Researcher: The target is the glyoxalase/bleomycin resistance protein/dioxygenase from Coraliomargarita akajimensis.

Target sequence: MVPSRDVAETTAFFTEILKFKVILNSADYCIVGHGEFEIHIQTAEATVGQMSFYMEVDDLDQVWSLIQEVKTDLKLRPPFEQAYGMREIHLQVPATKALLFIGQAC

Starting minibinder: SIRRLSPPIDEADVRDVRVDADEYFTVGDRRYRIRAVRVRYRGRDYELVTLFRVDDDGDERQVNVSLEELPQ

Predicted complex (target, then binder):
Amino acid sequence: MVPSRDVAETTAFFTEILKFKVILNSADYCIVGHGEFEIHIQTAEATVGQMSFYMEVDDLDQVWSLIQEVKTDLKLRPPFEQAYGMREIHLQVPATKALLFIGQAC
Amino acid sequence: SIRRLSPPIDEADVRDVRVDADEYFTVGDRRYRIRAVRVRYRGRDYELVTLFRVDDDGDERQVNVSLEELPQ
């Protein structure tokens, strides 16, 4: 569950930039999906604790290109190599305190 | 394409595993199970949250995993 102060903004990030599909959409709860995977976005007035989730992808450079095509003010760390054999992008999901790690084995 | 949602943790460093919640819920016509497990990992407490889609036959498929660092 991703707590969001603006469910529509968080949903738009996943659909417009990461090309997820909307599975369910309401004012206070949204589900976006990609294949078998789902992100559940729930309205929250305050977010507590640092949460993170991880997406392993087939082509990190393609994802990076999608992110760079969008003229938006994303808080992110561009692709870098991690010690555990993954090349990753870290970003803060818009309207949330969630960190999304997007990685590909290198 | 997304291959897997999987936090990069070393199981050998996982301690003090406790199930905090294990619940079923419905959103629209879709049924889900959420399981929250509290773990101690490398000196910090985390909530590992797994979300399962439950089909009409009762079979469960993992659709998401997330990790939340707890205040300490």
């Amino acid at each position: 569950m991703v707590p969001s102060r603006d469910v529509a903004e968080t949903t738009a990030f996943f659909t417009e930039i990461l090309k997820f599909k909307v599975i369910l959409n309401s004012a206070d709860y949204c589900i976006v999906g990609h294949g078998e995977f789902e992100i559940h976005i729930q309205t929250a007035e305050a977010t507590v604790g640092q949460m993170s989730f991880y997406m392993e992808v087939d082509d990190l450079d393609q994802v990076w290109s999608l992110i760079q095509e969008v003229k938006t003010d994303l808080k992110l760390r561009p692709p870098f190599e991690q010690a555990y054999g993954m090349r990753e992008i870290h970003l803060q999901v818009p309207a949330t305190k969630a960190l999304l790690f997007i990685g590909q084995a290198c | 394409s997304i291959r897997r949602l999987s936090p990069p943790i070393d199981e050998a460093d996982v301690r003090d595993v406790r199930v905090d919640a294990d619940e079923y819920f419905t959103v629209g016509d879709r049924r889900y199970r959420i399981r929250a497990v509290r773990v101690r990992y490398r000196g910090r407490d985390y909530e590992l949250v797994t979300l399962f889609r439950v089909d009409d036959d009762g079979d469960e498929r993992q659709v998401n995993v997330s990790l939340e660092e707890l205040p300490q």

Modeller: All structures and binding effects here are computed predictions, not measurements.

Researcher: Binder Arg3 pairs backbones with target Glu56, Val65 grazes target Phe53, and Glu68 rests on target Met51. With Arg3 to Leu, Val65 to Ala and Glu68 to Phe, would binding get stronger?

Modeller: No, it is predicted to weaken sharply. No reliable pose emerges, so contacts cannot explain why. The starting design remains the running best.

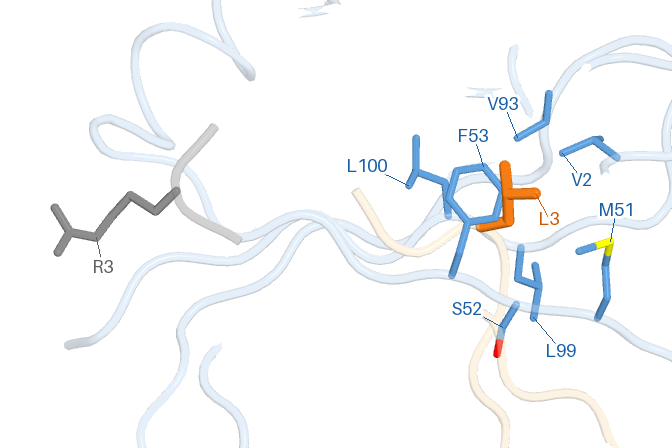
Arg3 to Leu overlaid on the earlier pose near target Met51, Ser52 and Phe53, with old side chains gray, new ones orange and target residues blue. Dashes in these pictures mark polar contacts in a single prediction; only those that persist from model to model count as bonds in the text.

Researcher: Binder Leu5 touches target Phe37 and Met55, Val27 touches target Leu24, Tyr29 and Ile31, and Asn64 hydrogen-bonds to target Glu38's backbone. Leu5 to Ile, Val27 to Ile and Asn64 to Glu: gain, loss or wash?

Modeller: A predicted gain, and the new running best. Ile5 keeps its partners, while Ile27 loses target Ile31. Glu64 hydrogen-bonds to the backbones of target Met1 and His40, and binder Pro8 gains target Ser52 and Phe53. Glutamate's longer reach may help, though no mutation is isolated.

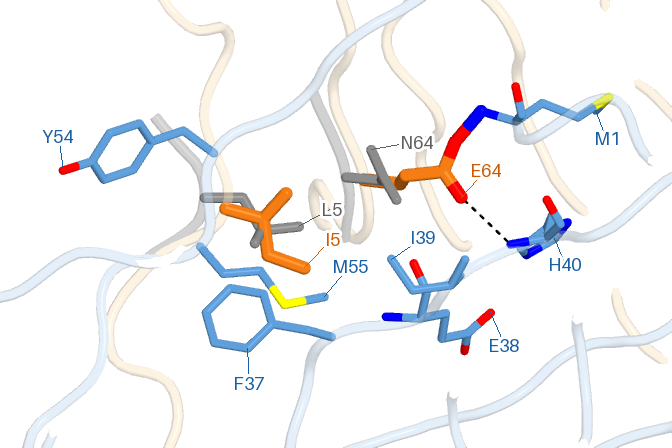
Leu5 to Ile and Asn64 to Glu near target Met1, Phe37, His40 and Met55.

Researcher: Binder Arg3 now forms salt bridges with target Glu56 and Asp58, and Arg61 bonds to target Glu36's backbone. Better or worse after Arg3 to Leu and Arg61 to Lys?

Modeller: Neither, predicted binding is similar, so the running best stands. Leu3 keeps the backbone bond and packing, and Lys61 forms a salt bridge with target Glu36. Arg3's charge seems dispensable, unless the effects cancel.

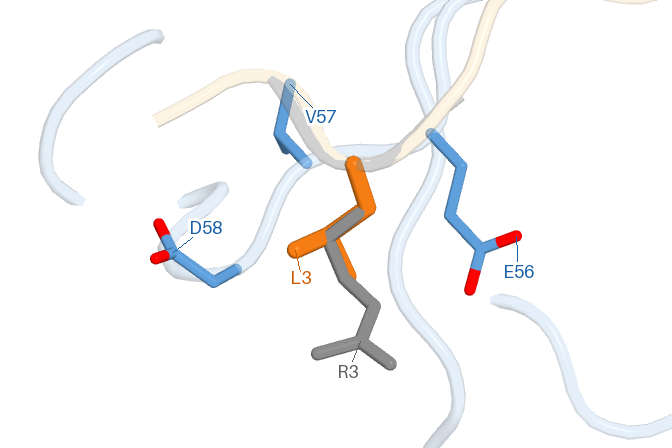
Arg3 to Leu beside target Glu56, Val57 and Asp58.

Researcher: Binder Ile2 nestles against target Phe20, His34, Phe37 and Met55, and Pro8 against target Ser52, Phe53, Tyr54 and Phe101. Glu64 bonds to the target backbone. Would Ile2 to Leu, Pro8 to Ser and Glu64 to Leu strengthen binding?

Modeller: No, it is expected to weaken greatly. Leu2 loses target Phe20, Ser8 only skims target Tyr54, and Leu64's side chain cannot hydrogen-bond. Any of these could contribute.

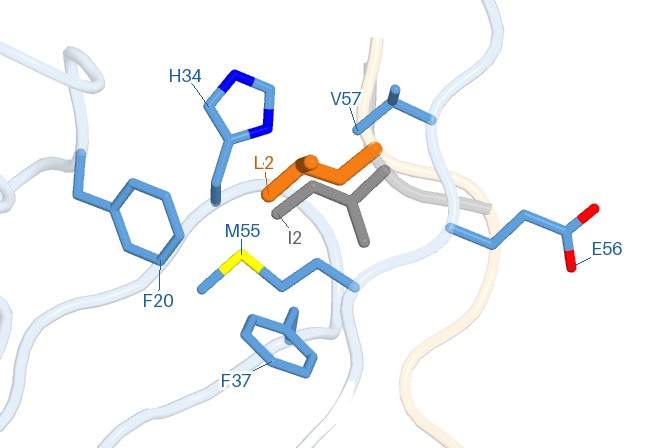
Ile2 to Leu among target Phe20, His34, Phe37 and Met55.

Researcher: Binder Arg3 still bridges to the target's acids, Glu68 touches target Met51, and Glu69 pairs backbones with target Gln50. Gain, loss or wash for Arg3 to Leu, Glu68 to Phe and Glu69 to Pro?

Modeller: A computed gain, making this the running best. Leu3 keeps its packing, Phe68 spans target Pro3 and Met51, and Pro69 rests on target Gln50 without the backbone bond. Binder Ser66 gains a bond to target Met1's backbone. Extra nonpolar contact plausibly helps.

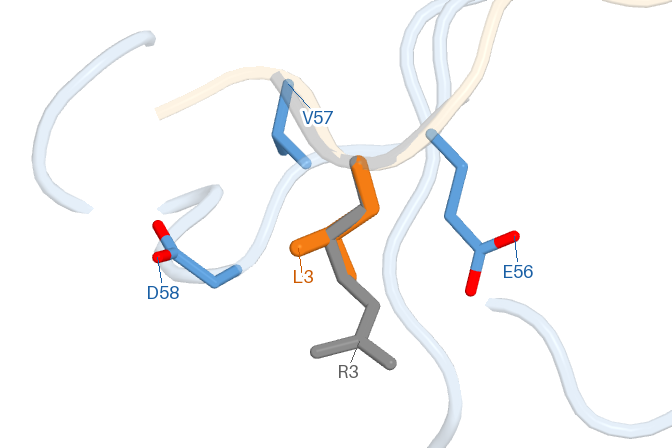
Arg3 to Leu with target Glu56, Val57 and Asp58.

Researcher: Binder Ile5 touches target Phe37 and Met55, Leu51 touches target His40, and Glu64 holds the target backbone. Better or worse with Ile5 to Tyr, Leu51 to Phe and Glu64 to Thr?

Modeller: Much worse, the prediction says. Phe51 adds target Met1, but Tyr5 loses target Met55, Thr64 makes no hydrogen bonds, and binder Ser6 unpairs from target Tyr54. Tyrosine's bulk or threonine's short reach may disturb the fit.

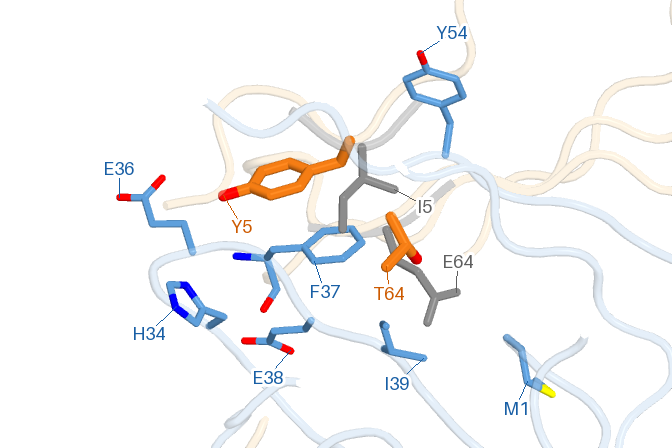
Ile5 to Tyr and Glu64 to Thr near target Met1, Phe37 and Tyr54.

Researcher: Binder Arg4 pairs backbones with target Glu56, and Glu64 bonds to target Met1 and His40. Would Arg4 to His and Glu64 to Ile tighten binding?

Modeller: No, it is predicted to fall steeply, with no trustworthy pose. I suspect isoleucine's inability to replace glutamate's hydrogen bonds.

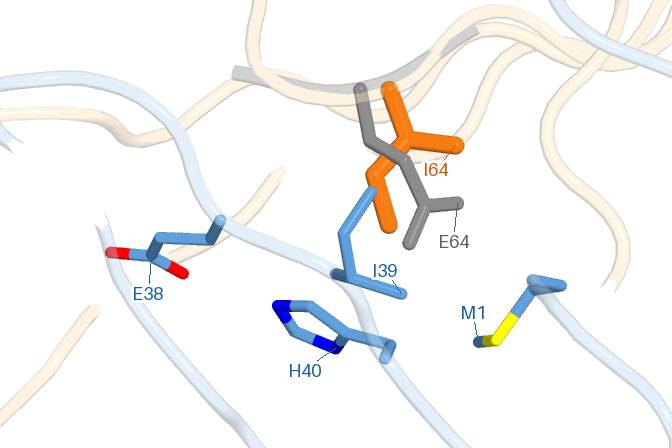
Glu64 to Ile overlaid on the earlier pose near target Met1 and His40.

Researcher: Binder Ile2 sits in its largely nonpolar patch, Leu67 pairs backbones with target Ser52, and Pro69 touches target Gln50. Ile2 to Val, Leu67 to Gln and Pro69 to Val: gain, loss or wash?

Modeller: A predicted loss. Val2 and Gln67 keep their partners, Val69 pairs backbones with target Gln50, and binder Ile5 slips off target Met55. Those modest shifts don't clearly explain it.

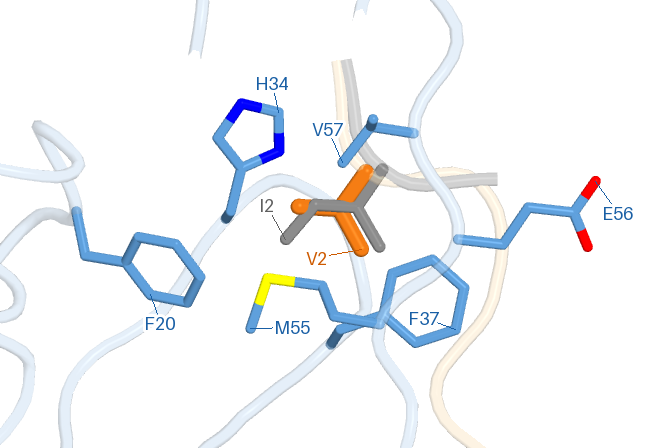
Ile2 to Val among target Phe20, His34, Phe37 and Met55.

Researcher: Binder Leu3 lies along target Glu56 to Asp58. Tyr32 touches target Ile31, Glu38 and His40, hydrogen-bonding to that glutamate. Better or worse after Leu3 to Ile and Tyr32 to Gln?

Modeller: Far worse, as modelled. Ile3 preserves its contacts, but Gln32 retains only target His40. The missing ring and hydroxyl are the likelier cause.

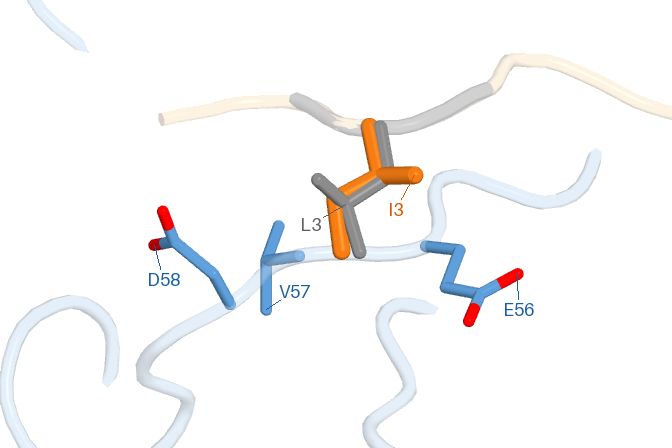
Leu3 to Ile beside target Glu56, Val57 and Asp58.

Researcher: Binder Ile27 meets target Leu24, Tyr29 and Ile31, Val65 brushes target Phe53, and Pro69 touches target Gln50. Would Ile27 to Val, Val65 to Ala and Pro69 to Asn strengthen binding?

Modeller: No, predicted binding drops sharply. The pose is too uncertain to assign a cause.

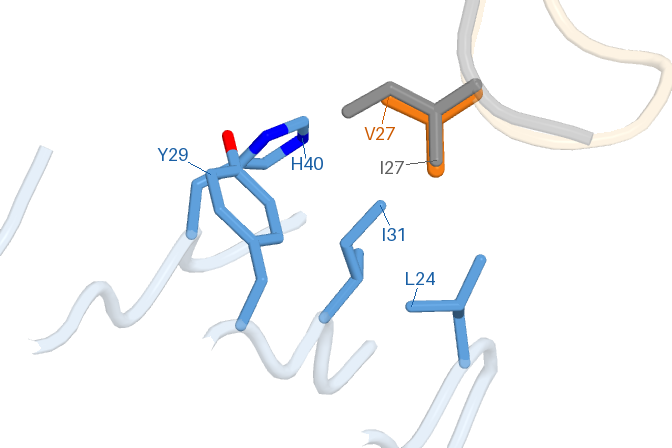
Ile27 to Val overlaid on the earlier pose near target Leu24, Tyr29 and Ile31.

Researcher: Binder Leu3 lines target Glu56 to Asp58, Glu64 bonds to target Met1 and His40, and Phe68 covers target Pro3 and Met51. Gain, loss or wash for Leu3 to Gln, Glu64 to Asp and Phe68 to Leu?

Modeller: A large predicted loss. Gln3 bonds to target Asp58, but Asp64 misses target His40, Leu68 misses target Pro3, and binder Ser66 releases target Met1. Length may matter at position 64, since the charge is unchanged.

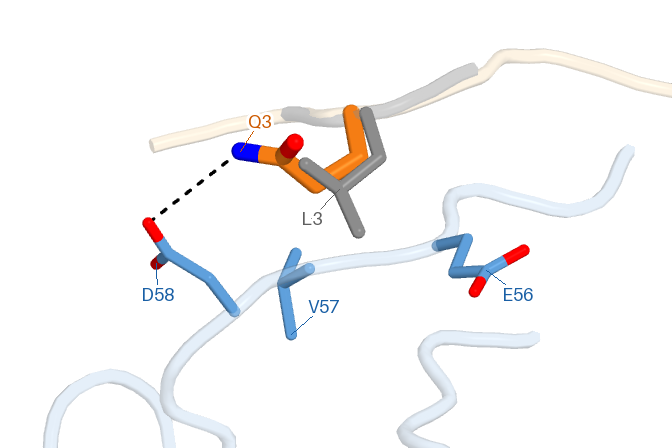
Leu3 to Gln beside target Glu56, Val57 and Asp58.

Researcher: Binder Ser1 bonds to target Asp58, while Leu3 and Arg4 pair backbones with target Glu56. Better or worse with Ser1 to Asp, Leu3 to Met and Arg4 to Trp?

Modeller: Much worse in the prediction. The backbone bonds survive and Trp4 reaches target Phe37, but Asp1 sits close to target Asp58. Repulsion between those acids may contribute.

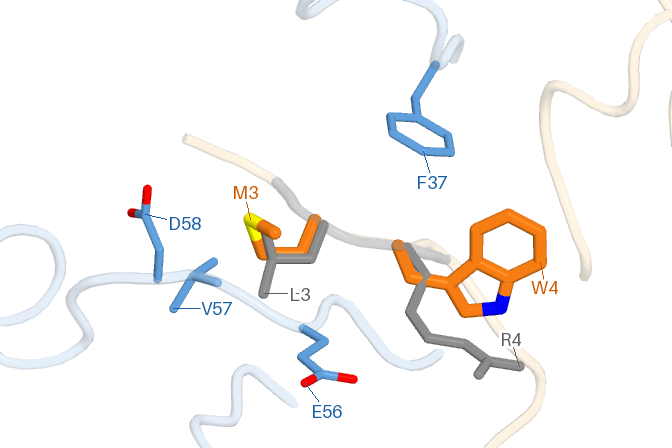
Leu3 to Met and Arg4 to Trp near target Phe37, Glu56 and Asp58.

Researcher: Binder Ile34 only grazes target Met1, as Val65 does target Phe53. Would Ile34 to Lys and Val65 to Ala make binding stronger?

Modeller: Yes, it is predicted to strengthen, and this becomes the running best. Both contacts remain marginal and don't explain the gain. Ala65 also appeared in two much poorer variants, so context seems important.

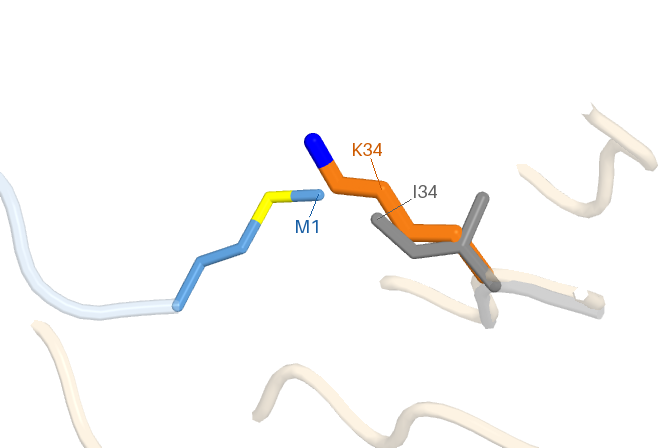
Ile34 to Lys beside target Met1.

Researcher: Binder Phe25 touches target Met1, Tyr32 bonds to target Glu38, and Arg53 forms a salt bridge with that glutamate. Phe25 to Trp, Tyr32 to His and Arg53 to Pro: gain, loss or wash?

Modeller: A heavy computed loss, without a dependable pose. Proline removes the charge and could disrupt the binder's strand, though the other mutations may share the blame.

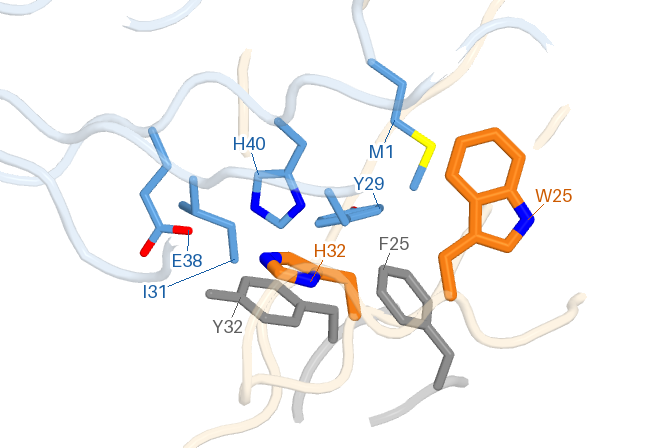
Phe25 to Trp and Tyr32 to His overlaid on the earlier pose near target Met1, Glu38 and His40.

Researcher: Binder Val63 pairs backbones with target Glu38, Ala65 skims target Phe53, and Ser66 bonds to target Met1. Better or worse after Val63 to Leu, Ala65 to Val and Ser66 to Asp?

Modeller: Far worse, by prediction. Both bonds vanish, Leu63 and Asp66 only brush target Ser52 and Tyr54, and Val65 has no stable partner. The strand appears displaced.

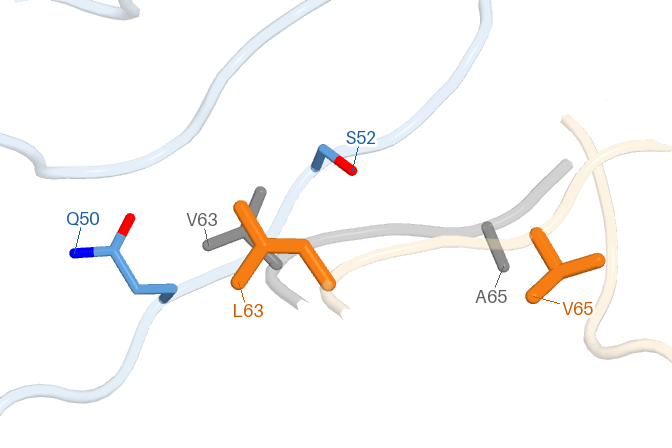
Val63 to Leu and Ala65 to Val near target Gln50 and Ser52, with the old binder overlaid on the new pose.

Researcher: Binder Val63 also rests against target Glu38, with Ala65 near target Phe53. Would Val63 to Ser and Ala65 to Trp strengthen binding?

Modeller: No, it is expected to weaken greatly. Ser63 keeps its contacts and Trp65 adds little, while binder Tyr32 loses packing against target Glu38. Serine may support the strand less well, but the contacts explain little.

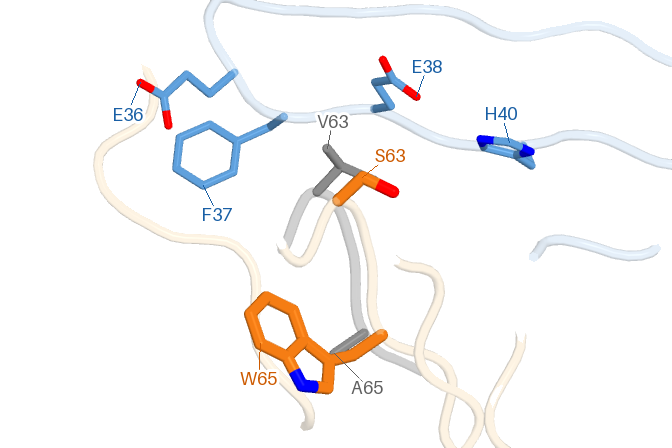
Val63 to Ser and Ala65 to Trp near target Phe37, Glu38 and His40.

Researcher: Binder Ser1 bonds to target Asp58, Pro8 sits against target Ser52 to Tyr54 and Phe101, and Ser66 bonds to target Met1. Gain, loss or wash for Ser1 to Asp, Pro8 to Leu and Ser66 to Asp?

Modeller: A large predicted loss. Asp66 keeps its bond, but Leu8 retains only target Phe101. Asp1 is unbonded beside target Asp58, and binder Ile2 loses most partners. Repulsion may pry that end loose.

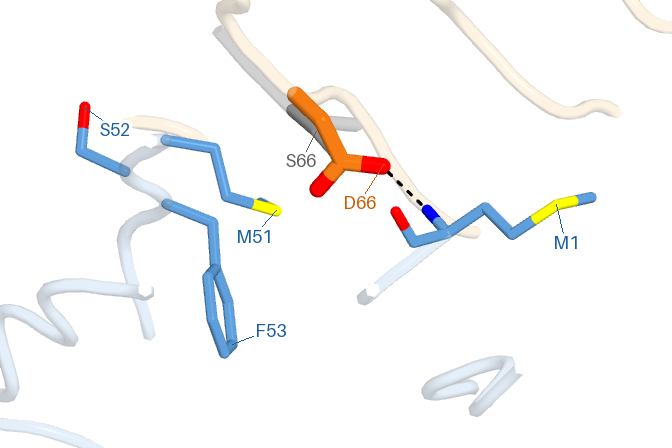
Ser66 to Asp near target Met1, Met51, Ser52 and Phe53.

Researcher: Binder Leu3 lines target Glu56 to Asp58, Pro8 occupies its aromatic patch, and Tyr32 covers target Ile31, Glu38 and His40. Better or worse with Leu3 to Lys, Pro8 to Phe and Tyr32 to Asn?

Modeller: Much worse, as computed. Lys3 gains a salt bridge with target Glu56, but Phe8 shifts to target Tyr54 and Tyr84, and Asn32 only grazes target His40. Lost packing probably outweighs the charge pair.

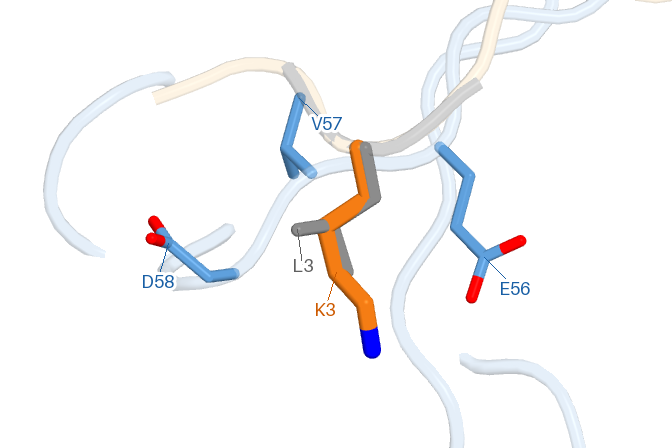
Leu3 to Lys beside target Glu56, Val57 and Asp58.

Researcher: Which design is best overall?

Modeller: The one carrying Leu3, Ile5, Ile27, Lys34, Glu64, Ala65, Phe68 and Pro69. It is predicted to bind far better than the start, with a confidently modelled interface.

Its sequence: SILRISPPIDEADVRDVRVDADEYFTIGDRRYRKRAVRVRYRGRDYELVTLFRVDDDGDERQVEASLFPLPQ

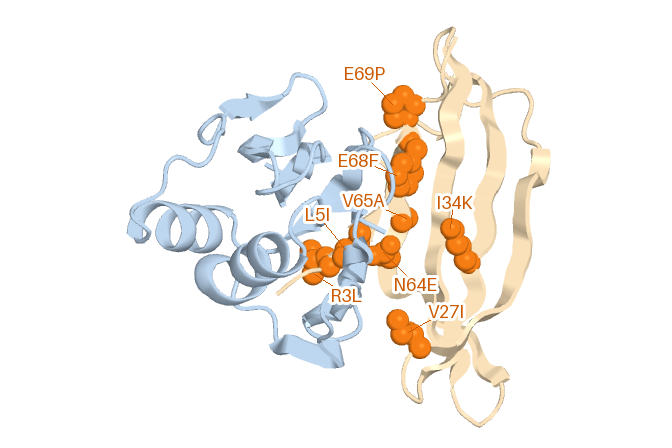
The final complex, target pale blue and binder pale orange, with side chains that differ from the start as orange spheres.

Researcher: What does this target want from a binder?

Modeller: The predictions favor strands that pair backbones with it: binder positions 3, 4 and 6 with target Glu56 and Tyr54, and positions 63 and 67 with target Glu38 and Ser52.

They favor nonpolar side chains of the right shape: binder Ile2 and Ile5 by target Phe37, compact Pro8 by target Tyr54 and Phe101, Ile27 by target Leu24 and Tyr29, and Phe68 over target Pro3 and Met51. Target Glu38 is met by binder Tyr32 and the positive Arg30 and Arg53, while binder Glu64 reaches the backbones of target Met1 and His40.

They disfavor an acid at binder position 1, shorter or nonpolar replacements for Glu64, and replacing Pro8 or Tyr32. Since mutations always came in groups, each single-residue preference remains an inference.